# Editing a minibinder against a SUKH-4 immunity protein

The target was a SUKH-4 immunity protein from a Pseudonocardiaceae toxin-antitoxin system. Its binding site spanned a helix and neighbouring strands and loops, mixing acidic side chains with aromatic and other nonpolar ones.

Target sequence: MTRYTEHQVAVIDNPAARATLTSTGLPDTDAVSFRAAPTITAWDRDPDYAVLGFWNLDEIPVVVHRAEGSVFTAPPWSDEMDPLNASVAAFADSLAAVEGAKPLSKARYGTNANAGDQVHALLRAIDAETLADPYSFWQAVVDDIKSGVYV

Starting binder, 68 residues: MSPRERNHLAFRIWRRVVVYDLGSVADPAERAAFLAFLRERLREPDRLSPGEPDRGAEILAEFRRAAA

Computed backbone of the complex, before any changes:
């Protein structure tokens, strides 16, 4: 869990995003290998966005629109960002939901398909639009769980 | 394939490589070179197949042949 001071989130204009970061913070989770940034800074590629953290060995930025509070994944192999969550609160809740679903094992869920279905339901309850997109990052996480990748 | 569809597949490939294949590369400099190779490979739209997210070992072998 990484919780921020007001100084550390000063670059964020959106009040709800600042409130989430200073009160709840961002969980770290091994299930999707997310590492929260120690301080929230403007993104070098587009300063309308700030960096919240990184997926997978610090290679894939997760960014928030400073004014609007919407969250995106910025894969290094693409010139386009992918929508991730509608808000920082939804993103933080999604990370916590996946962490709470661990272990993603057949002992807990019976099958990989059921483990994936349970995680899908949790994530959809938090942010329905990100799971309506069959190609979103969170859908890729669900697809991998169903394939046994996190076993 | 659309940009969104390609990114979805690329995320799955990247994660599988990080989870299953990267640990077999002991040398840190080789790991960094392999990840750079993978980033560039994932930019090539004709190299991604929707049905084959388990190609990490083949990609690592491809990297090693190119580095030889």
């Amino acid at each position: 869990m990484t919780r921020y001071t007001e100084h550390q989130v000063a670059v964020i204009d959106n009040p709800a995003a600042r409130a989430t970061l200073t009160s709840t913070g961002l969980p770290d989770t091994d299930a999707v290998s997310f590492r929260a940034a120690p301080t929230i800074t403007a993104w070098d590629r587009d300063p309308d966005y700030a960096v919240l953290g990184f997926w997978n060995l610090d290679e894939i930025p997760v960014v928030v629109h400073r004014a609007e509070g919407s969250v995106f994944t910025a894969p290094p192999w693409s010139d386009e960002m992918d929508p991730l969550n509608a808000s920082v609160a939804a993103f933080a809740d999604s990370l916590a939901a996946v962490e709470g679903a661990k272990p993603l094992s057949k002992a807990r869920y019976g099958t990989n398909a059921n483990a994936g279905d349970q995680v899908h339901a949790l994530l959809r309850a938090i942010d329905a639009e990100t799971l309506a997109d069959p190609y979103s990052f969170w859908q890729a996480v669900v697809d991998d769980i169903k394939s046994g990748v996190y076993v | 394939m659309s940009p969104r569809e390609r990114n979805h597949l690329a995320f799955r490939i990247w994660r599988r490589v990080v989870v299953y294949d990267l640990g077999s590369v002991a040398d840190p400099a080789e790991r960094a070179a392999f990840l750079a190779f993978l980033r560039e490979r994932l930019r090539e739209p004709d190299r991604l197949s929707p049905g084959e997210p388990d190609r990490g070992a083949e990609i690592l072998a491809e990297f090693r042949r190119a580095a030889a």

The binder's first helix made most of the interface, meeting target W77, D82, Y135 and the helix carrying A140, D143 and D144. Its second helix reached target E59, P76 and W77.

All structures and binding outcomes here came from computation, not from measurement. A script chose the edits, always in the binder, and each new design was compared with the working design, meaning the best one so far.

## 1. N7Q and H8Y

On the first helix, N7 hydrogen-bonded to target W77, S78 and D82. H8 lay against target Y135, Q139 and A140 and hydrogen-bonded to D143.

Predicted binding was stronger, and both edits entered the working design. Q7 kept the bonds to W77 and S78, while Y8 kept its bond and traded contact with Q139 for packing against D143. The larger ring may have covered this patch better, though either edit could have been responsible.

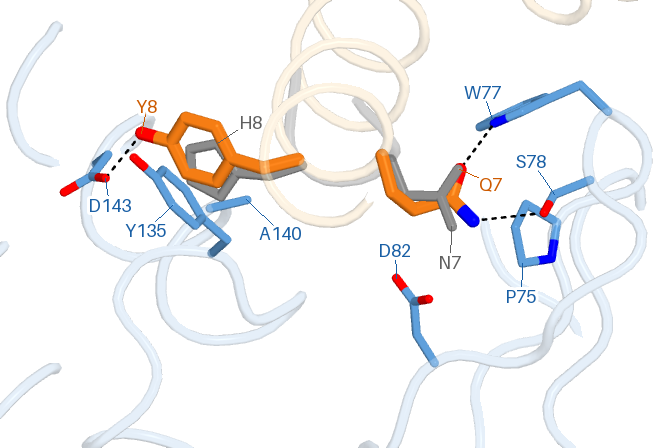
H8Y and N7Q near target W77, D82, Y135 and D143, with old side chains gray, new ones orange and target residues blue. The close-ups each come from a single predicted structure, whose polar contacts are dashed; a bond that most other predictions lack is treated as absent in the text.

## 2. F11I, R12H and L22V

F11 nestled among target T73, P75, W77, D82 and F137. R12 lay along target A140 and D143, salt-bridged to D144 and hydrogen-bonded to S147. L22 grazed target L57.

The calculation strongly disfavored this design. I11 reached only P75 and F137, H12 made just a hydrogen bond to D144, and V22 stayed peripheral. Losing a broad ring and a positive charge together probably thinned the middle of the interface.

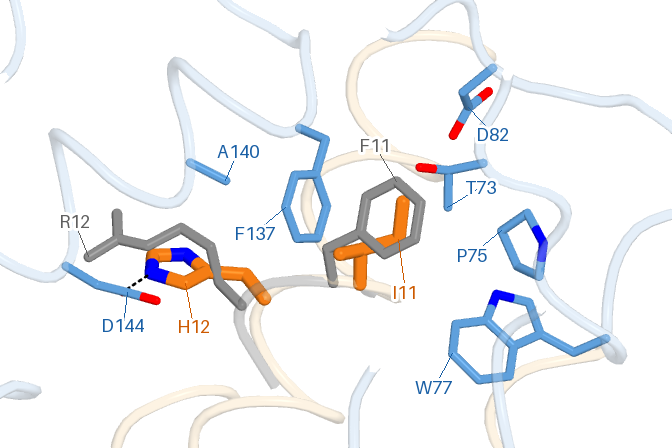
F11I and R12H beside target P75, W77, F137 and D144.

## 3. A10S, R39G and R43E

A10 touched target W77. On the second helix, R39 paired with target E59 and rested on P76, while R43 touched W77 and hydrogen-bonded to the P76 backbone.

This design came out far behind in the prediction. S10 and E43 still met W77, but the salt bridge and the P76 contacts disappeared. Glycine may also have loosened the helix.

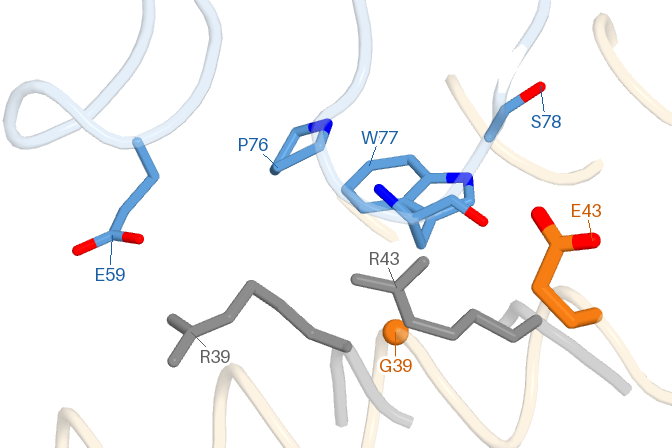
R43E and R39G near target E59, P76 and W77.

## 4. E5W, Y8I and L35R

E5 and Y8 both leaned on target Y135, with Y8 also engaging A140 and D143. L35, on the second helix, skimmed target L57 and E59.

Predicted binding was much weaker, and the binder could not be placed reliably. Isoleucine cannot reproduce tyrosine's side-chain hydrogen bond, but without a trustworthy structure that explanation remained a guess.

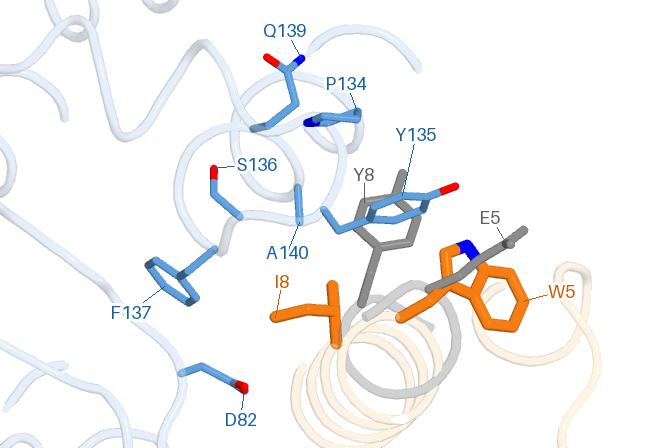
Y8I and E5W with target Y135, Q139 and A140.

## 5. E5D, R16F and L35M

R16 formed a salt bridge with target D144 and touched V149. E5 contacted target Y135, and L35 sat at the fringe near L57 and E59.

Together, these edits were expected to hurt badly. D5 and M35 behaved like their predecessors, whereas F16 kept V149 but lost the salt bridge. The missing charge was the likeliest cause.

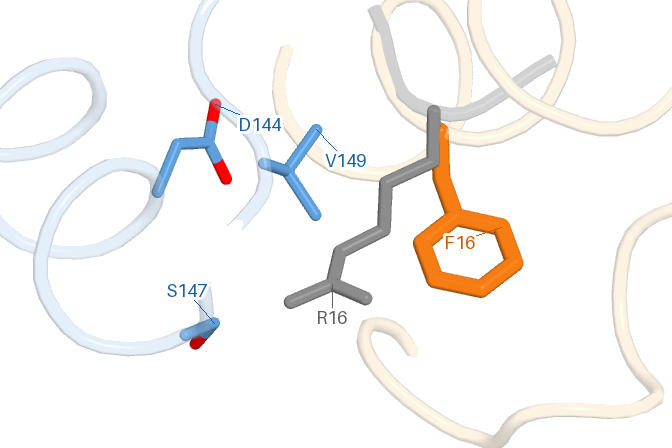
R16F beside target D144, S147 and V149.

## 6. Y8H, R12A and R43K

Y8 and R12 shared target A140 and D143, with R12 also bonding to D144 and S147. R43 engaged target W77 and the P76 backbone.

The prediction put this design far behind. A12 had no lasting contact, H8 exchanged D143 for a bond to the Y135 backbone, and K43 kept only W77. Binder R15 also lost its hydrogen bond to target Y150, suggesting that the disturbance spread beyond the edited positions.

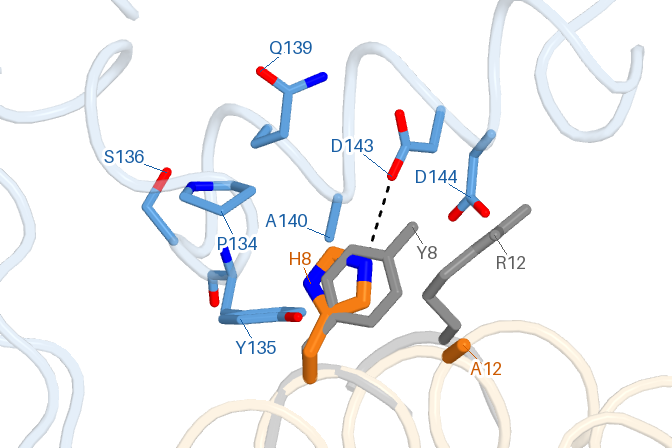
Y8H and R12A near target Y135, A140, D143 and D144.

## 7. R15K, R39M and R43E

R15 lay against target V141 and Y150, hydrogen-bonding to the latter and salt-bridging to D144. R39 engaged target E59 and P76, and R43 met P76 and W77.

Predicted binding was weaker. K15 retained only its packing against Y150, perhaps because lysine lacks arginine's broad, many-bonded tip. E43 kept W77, and M39 lost E59 but lay against P76 and W77. That nonpolar contact may have made the setback milder than in design 3.

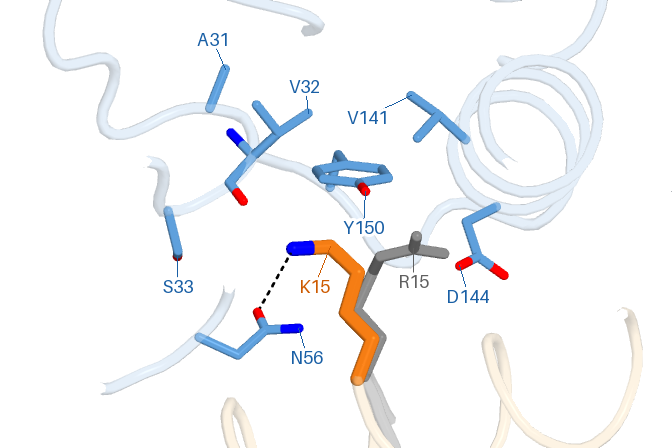
R15K among target V141, D144 and Y150.

## 8. F11Y, R16K and Y20N

F11 occupied the pocket around target P75, W77 and F137, and R16 paired with D144. Y20 touched target V149 and hydrogen-bonded to the G148 backbone.

The prediction was essentially unchanged, so the edits were not kept. Y11 preserved the ring's contacts and added a hydrogen bond to target D82. K16 touched V149 without the salt bridge, and N20 lost steady contact. Gains and losses may have cancelled.

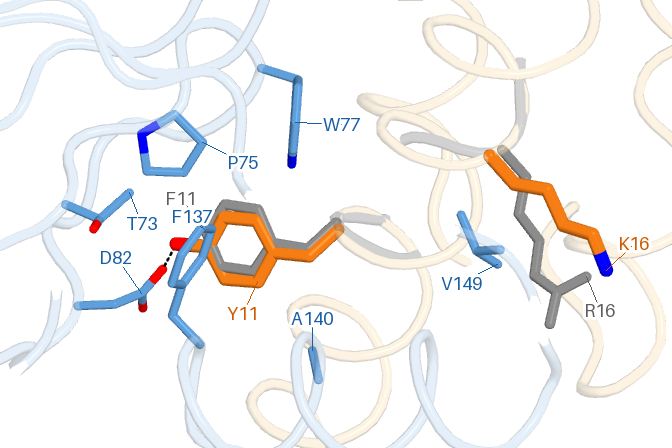
F11Y and R16K with target W77, D82, F137 and V149.

## 9. Y8W, R16H and L35N

Y8 covered target Y135, A140 and D143, R16 engaged target D144 and V149, and L35 brushed target L57 and E59.

This combination was heavily disfavored by the calculation, which produced no dependable complex. Tryptophan may have been too bulky, and a mostly neutral histidine would be a poor partner for D144, but neither effect was isolated.

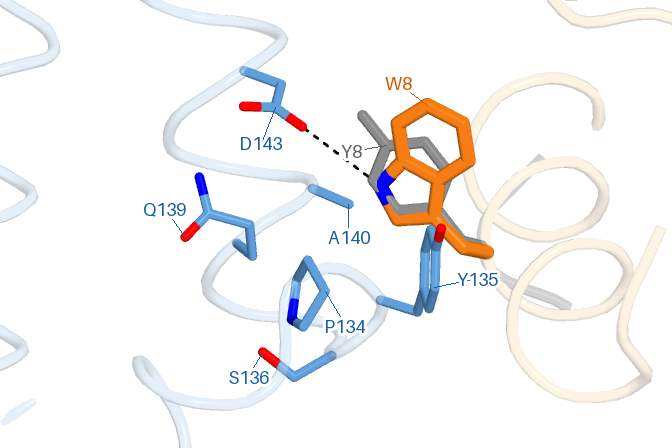
Y8W near target Y135, A140 and D143.

## 10. F11H, Y20F and L48V

F11 contacted target T73, P75, W77, D82 and F137, while Y20 met target G148 and V149. L48, in a loop, had no consistent partner on the target.

This design came out ahead in the prediction and became the working design. H11 stayed against P75, W77 and F137 and hydrogen-bonded to D82, as binder Q7 now did too. F20 kept V149 but lost the G148 bond. Unlike design 8, this one added a polar ring at position 11 while retaining contact at position 20, which may explain the gain.

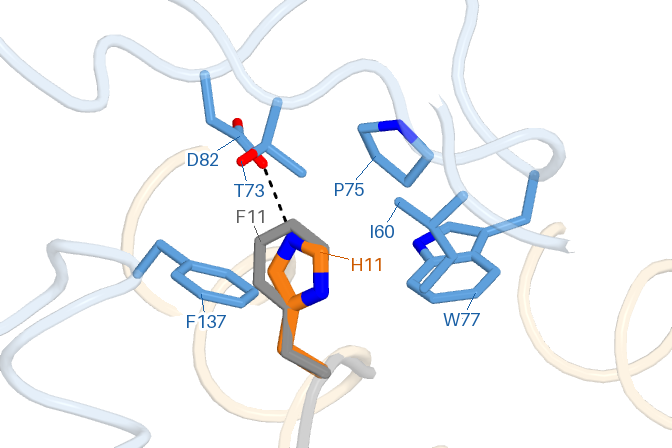
F11H among target P75, W77, D82 and F137.

## 11. Q7K, R12E and R39Y

Q7 hydrogen-bonded to target W77, S78 and D82. R12 and R39 formed salt bridges with target D144 and E59, respectively.

Predicted binding was far weaker, with no reliable arrangement of the two proteins. The edits removed both arginines' charges, and E12 would plausibly have been repelled by target D143 and D144.

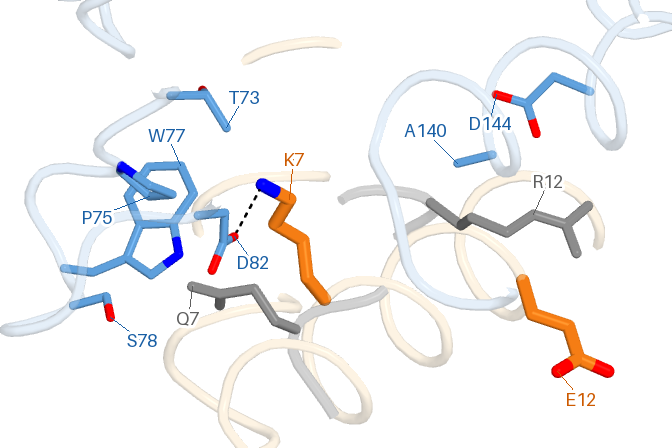
Q7K and R12E near target W77, S78, D82 and D144.

## 12. D46A and G56S

Neither D46, in a binder loop, nor G56, in its third helix, made lasting contact with the target.

The calculation showed no clear preference, and the working design stayed as it was. Both new residues remained off the interface. Binder R12 gained a hydrogen bond to the backbone of target D143, without evident benefit.

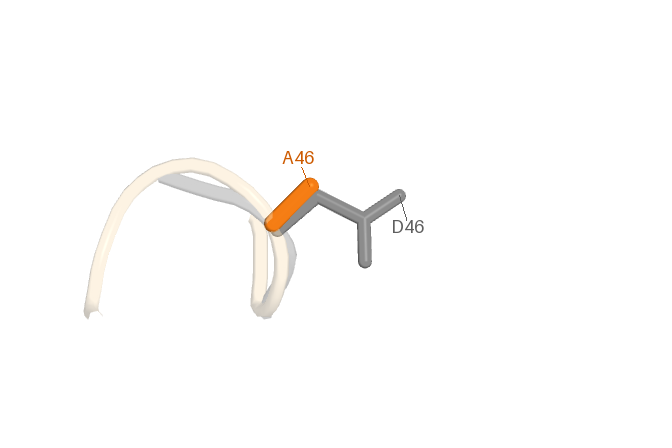
D46A, with no target residue near enough to be shown.

## 13. D21E, D46A and G56S

The same two edits returned alongside D21E on the first helix. None of the three old residues touched the target consistently.

The calculation favored this design, and all three edits were carried forward. The new residues also lacked steady contacts, so the interface did not explain the gain. Comparison with design 12 pointed to D21E, alone or with the others, possibly because glutamate suits a helix better than aspartate.

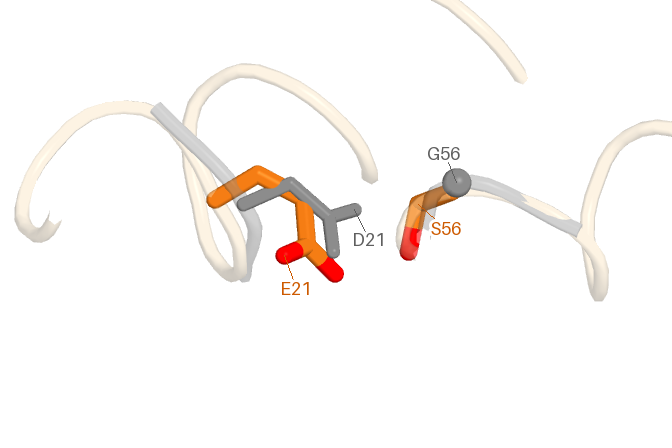
D21E and G56S, with no target residue close enough to appear.

## 14. E5V, A10L and R16D

E5 rested on target Y135 and A10 on target W77. R16 bonded to target D144 and S147 and touched V149.

The set was expected to hurt severely, and the binder's placement became uncertain. D16 could have repelled D144, while the larger L10 could have crowded W77.

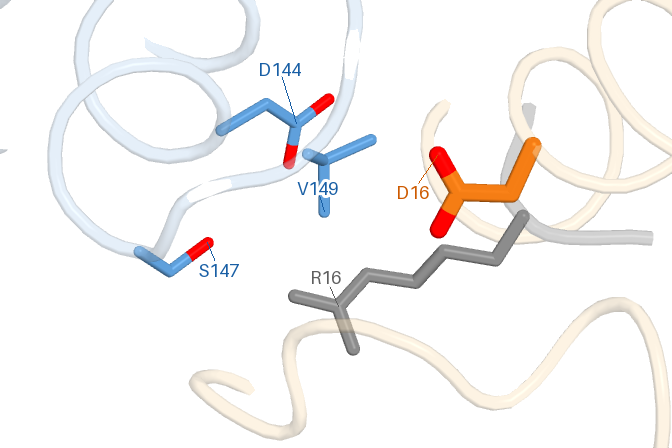
R16D next to target D144, S147 and V149.

## 15. Q7N, Y8H and S56A

Q7 touched target P75 and bonded to W77, S78 and D82, while Y8 lay across target Y135, A140 and D143. Both reverted to their starting residues. Binder S56 was off the interface.

In the prediction, this design fell far behind. N7 lost P75 and W77, H8 still bonded to D143 but no longer lay against it, and A56 made no steady contact. As in design 1, the longer pair seemed to fit better.

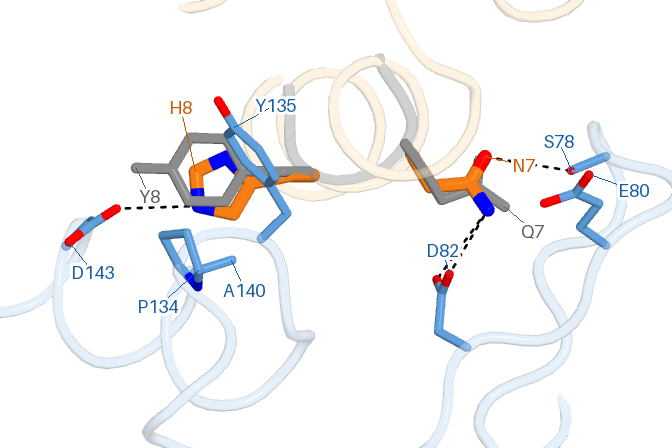
Y8H and Q7N with target S78, D82, Y135 and D143.

## 16. H11R and R12Q

H11 sat against target P75, W77 and F137 and bonded to D82. R12 engaged target A140, D143, D144 and S147.

Predicted binding was much weaker. R11 gained a salt bridge to D82 and a bond to the target's Y135 backbone but left P75 and W77, and binder Q7 lost its hydrogen bonds. Q12 only hydrogen-bonded to D144. The new charge pair apparently could not repay these losses.

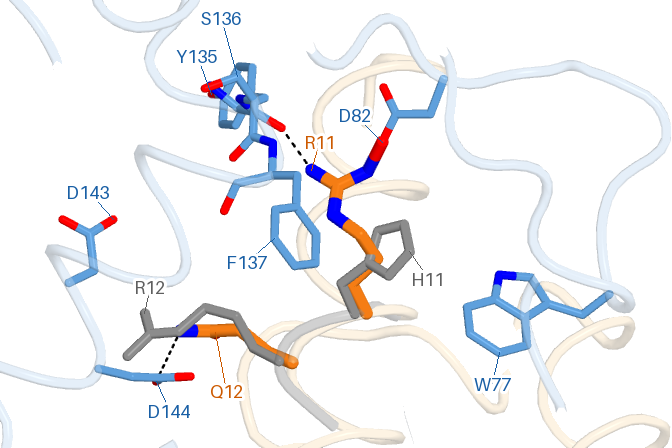
H11R and R12Q near target W77, D82, F137 and D144.

## 17. Y8L, F20S and L35Q

Y8 spanned target Y135, A140 and D143. F20 touched target V149, and L35 rested against target E59.

The calculation disfavored these edits by a wide margin. L8 met D82 and Y135 instead, S20 lost contact, and Q35 only brushed the target. Binder H11 also lost P75 and its bond to D82, hinting that the helix had shifted.

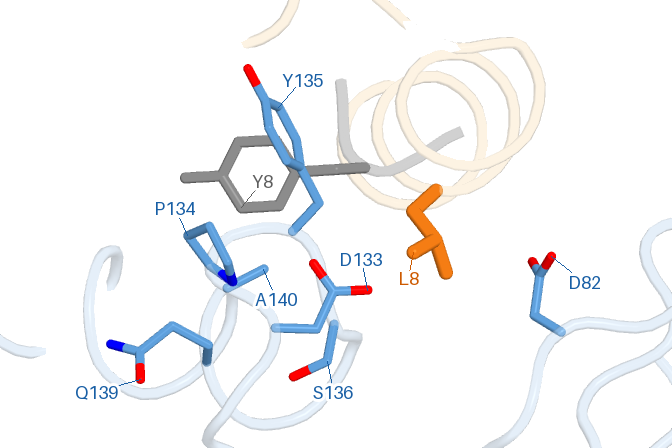
Y8L beside target D82, Y135 and A140.

## 18. R16I and L42H

R16 engaged target D144, S147 and V149, while L42, on the second helix, leaned on target W77.

This design came out far behind in the prediction, with no credible bound structure. Isoleucine cannot form a salt bridge, and histidine may have been too polar at position 42, but their effects could not be separated.

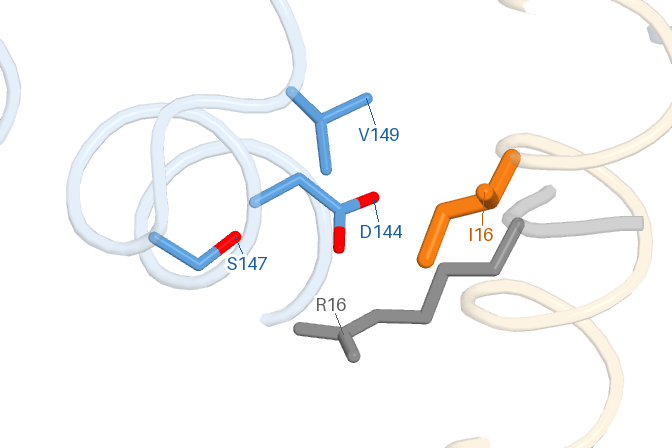
R16I near target D144, S147 and V149.

## The final design

Design 13 was the best overall, with far stronger predicted binding than the start and a confidently modelled interface. It carried N7Q, H8Y, F11H, Y20F, D21E, D46A, L48V and G56S.

Final sequence: MSPRERQYLAHRIWRRVVVFELGSVADPAERAAFLAFLRERLREPARVSPGEPDRSAEILAEFRRAAA

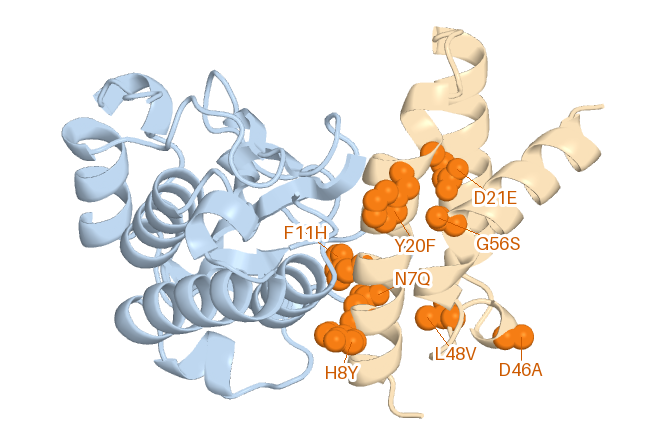
The final complex, with the target pale blue, the binder pale orange and side chains that differ from the start as orange spheres.

## What this target wants from a binder

The predictions favored arginines at binder positions 12, 15 and 16, clustered around target D144. Every design replacing R12 fell far behind. Lysine at 16 appeared in a design that broke even, whereas neutral or acidic replacements accompanied large losses.

Nearby, they favored glutamine at 7 for hydrogen bonds to target W77, S78 and D82, and tyrosine at 8 across target Y135, A140 and D143. Position 11 suited a ring against target P75, W77 and F137, with histidine also reaching D82. Phenylalanine at 20 sufficed to contact target V149.

Binder A10, W14, L42 and R43 surrounded target W77, although W14 was never edited, and binder R39 paired with target E59. The calculation disfavored designs that stripped these arginines, put acids near D144, replaced Y8 or removed the ring at 11. Because the edits came in groups, these preferences remain inferences about individual positions.